# Side-chain requirements for a minibinder against a flavoprotein domain

A protein surface that mixes exposed hydrocarbon with charged groups poses a chemical problem: covering the hydrocarbon is favorable, but taking water from a charge is costly unless a partner replaces it. The target, a flavoprotein domain-containing protein, presents such a surface across its helices, strands and loops.

Target sequence: MTNILIGATGSIAAIKIPLLVDFFQKHANINVKVVLTESAHFFVKDMEIHCPVYREQDEWNEWKKISDPILHIELRNWADIMVIAPLDANTLGKLANGLCDNLLTCVLRAWDVSKPVVACPAMNTSMWHHPFTAKHLQVLESVLDYKIIQPISKKLACGDTGIGAMAESQYISDYVLEMIDGKVLAGLTVEDVNK

Starting minibinder, 93 residues: SEEAREEFREQLREIGRLGVADPEEQAELYGGFDFKGFLNQLEEILERGDDIAELDRMIEDAEARFSDDDIDQKLFKQFLVALAERAKEVLAQ

Modelled complex:
Amino acid sequence: MTNILIGATGSIAAIKIPLLVDFFQKHANINVKVVLTESAHFFVKDMEIHCPVYREQDEWNEWKKISDPILHIELRNWADIMVIAPLDANTLGKLANGLCDNLLTCVLRAWDVSKPVVACPAMNTSMWHHPFTAKHLQVLESVLDYKIIQPISKKLACGDTGIGAMAESQYISDYVLEMIDGKVLAGLTVEDVNK
Amino acid sequence: SEEAREEFREQLREIGRLGVADPEEQAELYGGFDFKGFLNQLEEILERGDDIAELDRMIEDAEARFSDDDIDQKLFKQFLVALAERAKEVLAQ
């Protein structure tokens, strides 16, 4: 069993989360949970997502006493793989600088670095070409060992394109599934081998 | 209520900041659909607190413009329709 935690941030690409969840849910050996930033929630508020969904308020509503479980720790312990789709420019900057001001960024700030994180950026072309984007992505790749799925161009009838759209949900799903199979083929599982 | 309308208007402004590209990129991403104009129209209706008939026209226009045969168009149409339907709900309160 592989536990996939999807973190969605504030991009219109968040409307593709129900599709991504459904692609993963086709596999009986996969469990899925979603964490939404408040901005992402607004994009998907009226959509059906076929897995448990968590928001910032869920951590505070569940934590009534000091001894109660802390939701972001529970989620990081549950997850074998994190998929950040979409990763907006704002959260990219937060992650690159170690900020943790919401449920998702707290999960990621406490993340077990031995577990893979796949990040799927989505932002407008001007933000994508900004020097901070490249700098922050290098921190994610070089310091945090995240796997980055490059944004794509969406072709219009005019033939011109702008890079910044999130990769297709099927591609993201296939990438993550191959990563899971690669770990099994390498003699390691997402589970702790020594236990 | 006026409070519910203002809360939704702030959410629409945030969507505009997060999801609306510059005009050139908007044309590329949405096939020439004026997404910023759509959001501005919703915000104006919510500010005035009236005009459910205009919201119905916005829904009809979105349904006519985007195909169910393309998954990206279908999802975007569902999102546009959901925004206009939510505006109708907020106005009814």

Each mutant carries one swap in the binder and is compared with the template, the best design up to that point. All structures and binding changes are computed, coming from a model's assessment of each predicted interface rather than from measurement.

## p.Leu18Ile

Predicted binding is essentially unchanged by p.Leu18Ile, and the template stays as it is. Leu18, in binder helix 1, rests against target Phe43. Isoleucine keeps that contact and also reaches target Ser39 as the pose shifts. The two isomers are similarly nonpolar, which probably makes them interchangeable here.

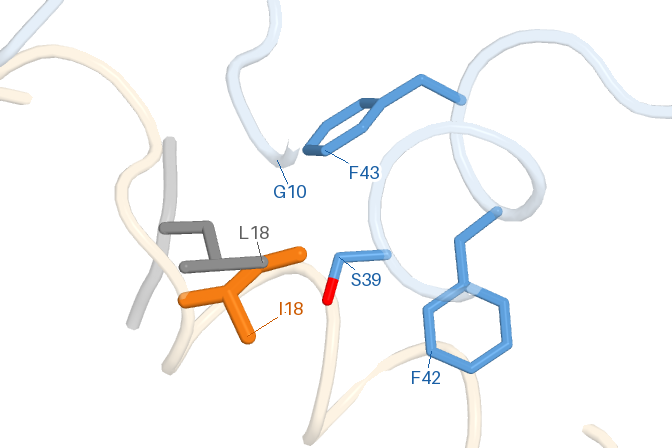
The p.Leu18Ile swap, with the old side chain in gray, the new one in orange, and target Gly10, Ser39, Phe42 and Phe43 in blue. The close-ups each come from a single predicted structure, whose polar contacts are dashed; the description keeps to bonds found in a majority of the models.

## p.Phe35Ile

The p.Phe35Ile mutant is expected to bind about as well as the template and is not kept. Phe35 in binder helix 2 lies against target Ile12, which the smaller isoleucine only grazes, while binder Glu25 gains a contact with target Leu156. Either the ring contributes little or the new contact offsets its loss.

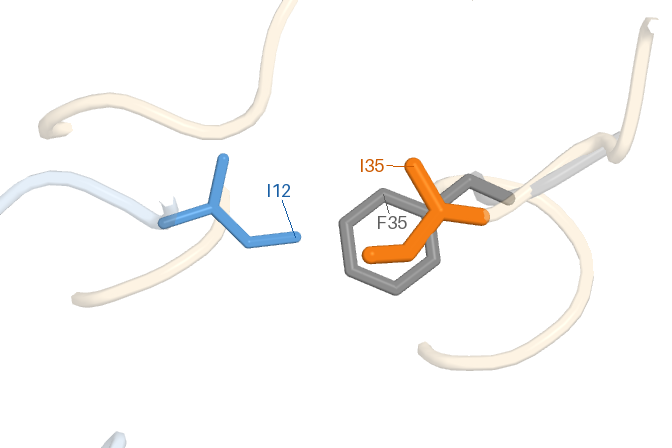
Binder position 35 in p.Phe35Ile, beside target Ile12.

## p.Gln11Glu

With p.Gln11Glu, predicted binding is stronger, and this mutant becomes the template. Gln11 in binder helix 1 leans on target Phe42. Glutamate preserves that contact and adds a salt bridge to target Lys45, and binder Leu18 now also meets target Ser39. The gain plausibly comes from placing a complementary charge beside the lysine with almost no change in shape.

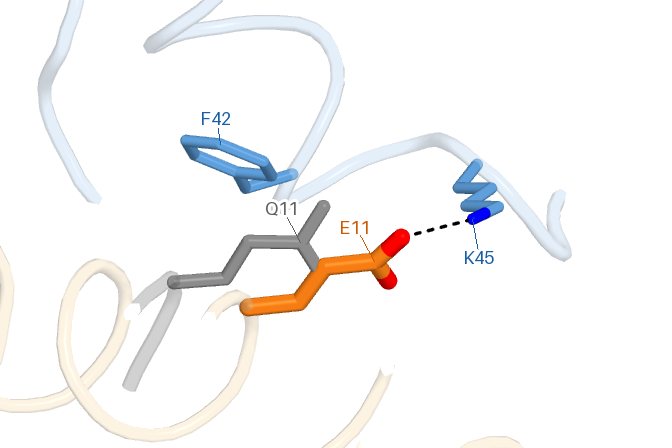
The p.Gln11Glu swap with target Phe42 and Lys45.

## p.Asp72Asn

The p.Asp72Asn swap makes no appreciable difference to predicted binding, so Asp72 stays. In binder helix 4, this aspartate pairs with target Lys16 but also sits near the negative charge of target Glu168. Asparagine gives up the salt bridge and hydrogen-bonds to Glu168; the pose moves, and binder Ile71 meets target Leu19. Lost attraction and relieved repulsion may roughly cancel.

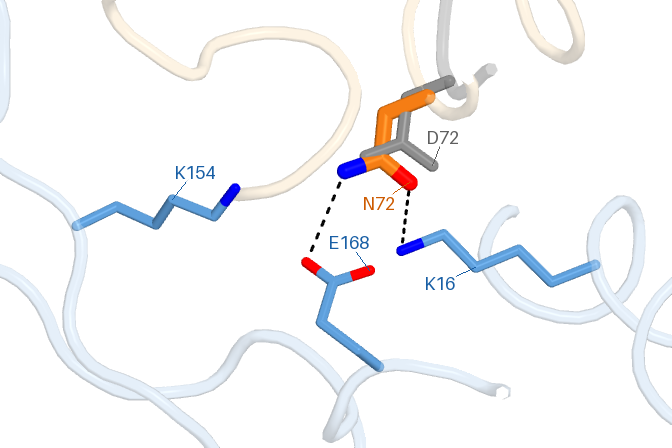
Target Lys16, Lys154 and Glu168 around the p.Asp72Asn swap.

## p.Ala21His

Introducing p.Ala21His is expected neither to help nor to hurt, and the swap is set aside. Ala21 in binder helix 1 scarcely reaches target Asn124, whereas histidine settles against it. Binder Ile71 again picks up target Leu19. Touching a polar side chain without forming a hydrogen bond may simply earn little.

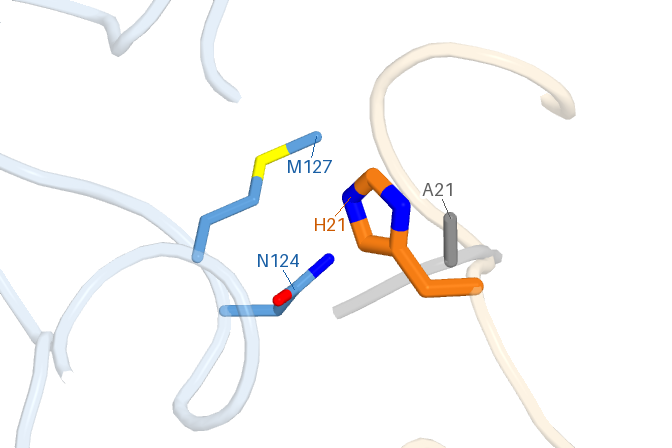
The p.Ala21His swap near target Asn124 and Met127.

## p.Phe79Lys

Predicted binding is far weaker for p.Phe79Lys, which is discarded. Phe79 projects from binder helix 4 onto target Ile15 and Phe43. The mutant cannot be placed reliably on the target, so its contacts are unknown. A likely cause is the cost of putting a charged, flexible chain where a ring covers nonpolar surface.

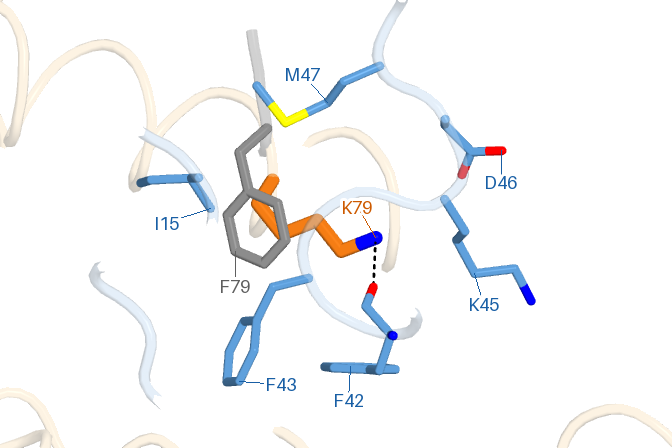
The p.Phe79Lys swap with target Ile15, Phe42, Phe43, Lys45, Asp46 and Met47.

## p.Phe79Ile

The p.Phe79Ile swap also sharply reduces predicted binding, and the template keeps phenylalanine. Again, no trustworthy arrangement replaces the one in which the ring meets target Ile15 and Phe43. Because isoleucine is nonpolar, charge alone cannot explain both results. Together they suggest that this position needs the reach or flat aromatic face of phenylalanine.

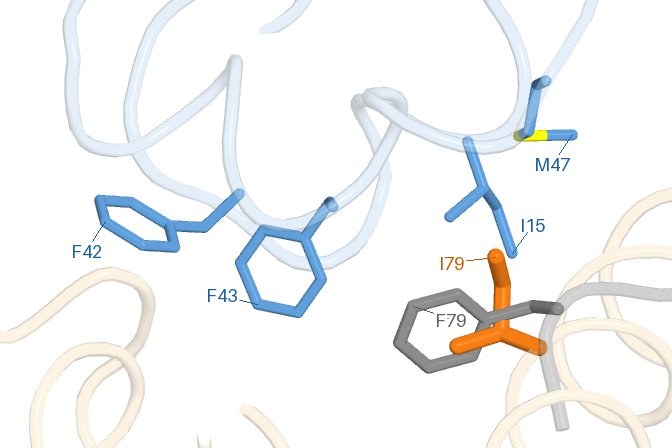
Target Ile15, Phe42, Phe43 and Met47 around the p.Phe79Ile swap.

## p.Ala82Lys

Predicted binding holds steady with p.Ala82Lys, which is not carried forward. Ala82 in binder helix 4 touches target Asp46, and lysine does likewise without forming a salt bridge. Elsewhere, binder Pro23 meets target Asn124, and binder Glu28 forms ion pairs with target Lys16 and Lys154. These additions bring no evident net benefit.

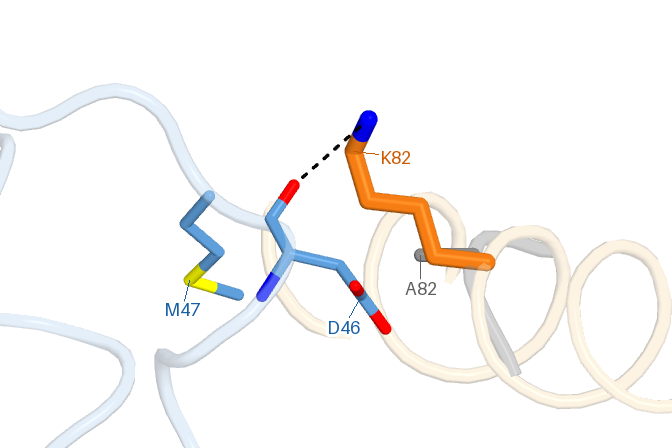
The p.Ala82Lys swap beside target Asp46 and Met47.

## p.Ala82Gly

Predicted binding is improved by p.Ala82Gly, which joins Glu11 in the template. Glycine all but loses alanine's contact with target Asp46, yet the binder shifts, bringing its Asp22 against target Ile12 and its Ile71 against target Leu19. Glycine usually destabilizes helices, and the local contacts do not explain the gain. Removing the side chain may permit a seating that neither alanine nor lysine favors.

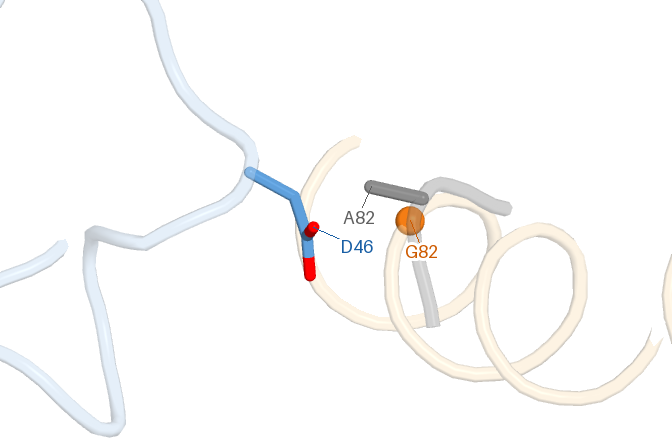
Binder position 82 in p.Ala82Gly, with target Asp46.

## p.Asp22Ala

The p.Asp22Ala swap is expected to hurt binding and is dropped. Asp22, in binder helix 1, lies against target Ile12 in the template. Alanine loses this contact and only brushes target Asn124. It may be too short to fill the space, although the swap removes charge and bulk together and cannot separate their effects.

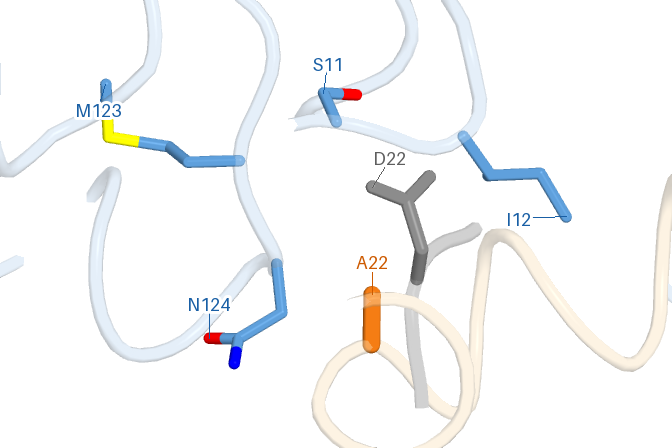
The p.Asp22Ala swap among target Ser11, Ile12, Met123 and Asn124.

## p.Leu18Glu

For p.Leu18Glu, predicted binding is greatly reduced, so leucine remains. Binder Leu18 covers target Ser39 and Phe43, whereas glutamate retains only a glancing contact with Ser39. In the altered pose, binder Val20, Leu75 and Phe79 gain contacts with target Phe43, Ile15 and Ile12, respectively, while binder Asp22 leaves target Ile12 and Leu75 leaves target Leu19. Given the earlier tolerance of isoleucine, the likely problem is a carboxylate facing a nonpolar ring.

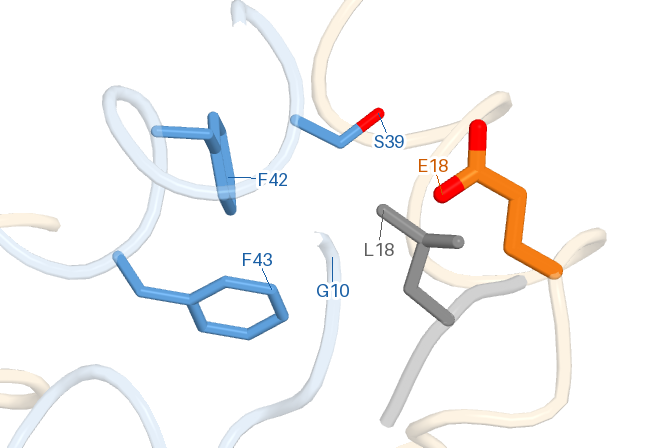
Target Gly10, Ser39, Phe42 and Phe43 around the p.Leu18Glu swap.

## p.Gln26Asn

The p.Gln26Asn mutant roughly matches the template in predicted binding and does not replace it. Binder Gln26, in a loop, shares a main-chain hydrogen bond with target Ala157. The shorter asparagine instead rests on target Leu156, apparently trading one interaction for another of similar worth.

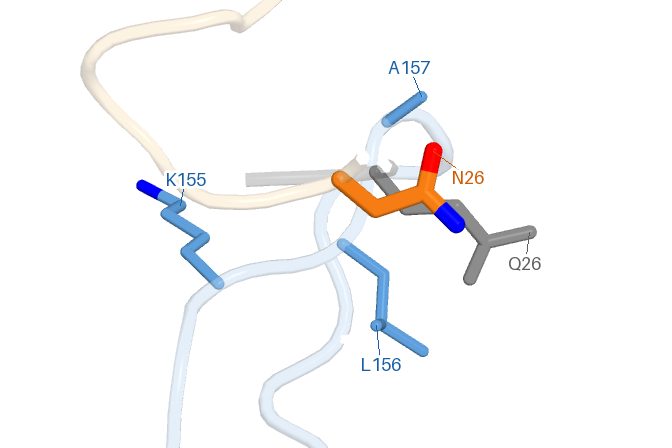
The p.Gln26Asn swap alongside target Lys155, Leu156 and Ala157.

## p.Pro23Val

Stronger predicted binding follows from p.Pro23Val, making this mutant the template. Pro23, late in binder helix 1, sits against target Gly162 and Gly164; valine instead engages target Ile12 in a shifted pose. Binder Asp22 and Phe35 both leave Ile12, and Asp22 now hydrogen-bonds to the backbone of target Asn124, a residue that binder Glu25 also contacts. Binder Asp72 moves clear of target Glu168. The benefit may lie in better matching, with hydrocarbon against isoleucine and aspartate beside a polar partner.

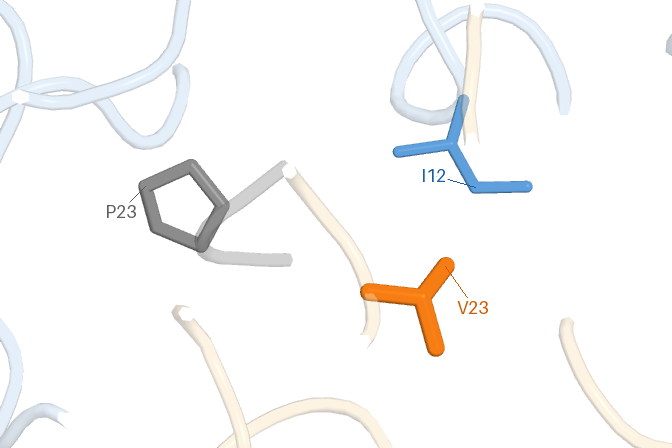
The p.Pro23Val swap at target Ile12, with the old binder superimposed on the new pose.

## p.Leu29Glu

Predicted binding is about the same after p.Leu29Glu, and the swap is not adopted. Leu29 in the binder loop lies along target Lys154, while glutamate forms salt bridges with both target Lys16 and Lys154. However, binder Glu28 loses its hydrogen bond to the backbone of target Lys155, and binder Asp72 again approaches target Glu168. These costs may absorb the value of the ion pairs.

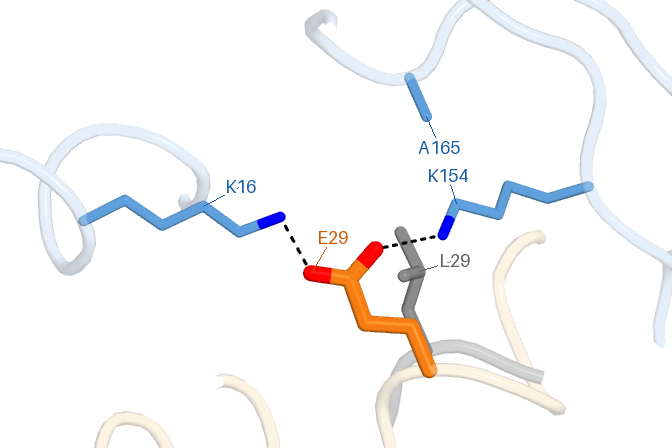
The p.Leu29Glu swap with target Lys16, Lys154 and Ala165.

## p.Leu18Ile on the Val23 template

On this template, p.Leu18Ile again leaves predicted binding effectively unchanged, and leucine is retained. Isoleucine keeps leucine's contacts with target Ser39 and Phe43 and adds target Gly10, while binder Asp22 loses its close fit against target Asn124. The result supports the inference that nonpolar character matters more here than branching.

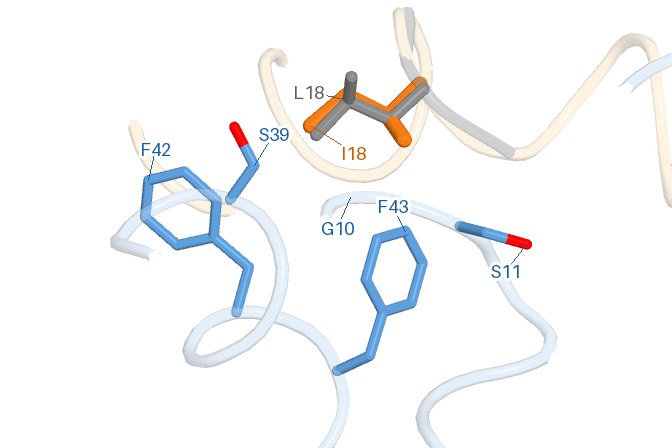
The p.Leu18Ile swap beside target Gly10, Ser11, Ser39, Phe42 and Phe43.

## p.Gln11Glu + p.Pro23Val + p.Ala82Gly

The best design combines these three swaps. Its interface is modelled with confidence, and its predicted binding is far stronger than that of the starting design.

Final sequence: SEEAREEFREELREIGRLGVADVEEQAELYGGFDFKGFLNQLEEILERGDDIAELDRMIEDAEARFSDDDIDQKLFKQFLVGLAERAKEVLAQ

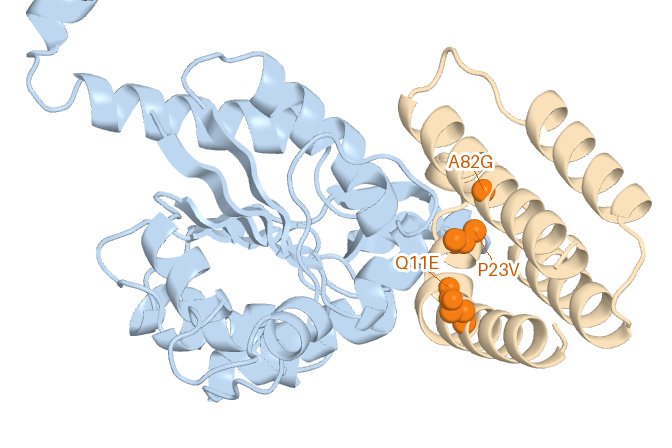
The whole final complex, with the target in pale blue, the binder in pale orange, and the positions of p.Gln11Glu + p.Pro23Val + p.Ala82Gly as orange spheres.

The predictions favor a nonpolar core built mainly from two binder helices. In helix 1, Ile15 covers target Phe42 and Phe43, position 18 takes leucine or isoleucine against Phe43, and Val23 meets target Ile12. In helix 4, Phe79 spans target Ile12, Ile15 and Phe43, with binder Ile71, Leu75 and Phe76 extending the patch. Glycine is preferred at position 82, for reasons that remain uncertain.

Around this core, the models favor an acid at binder position 11 facing target Lys45, and aspartate over alanine at position 22. Binder Glu25 and Glu28 hydrogen-bond to the target backbone, and binder Asp72 and Arg86 pair with target Lys16 and Asp46, respectively, although asparagine serves about equally at position 72.

The changes predicted to be most harmful, and so to be avoided, are an acid at position 18 and replacement of the Phe79 ring, even by nonpolar isoleucine. Extra contacts or salt bridges from swaps at positions 21, 29 and 82 are not expected to help merely because they form.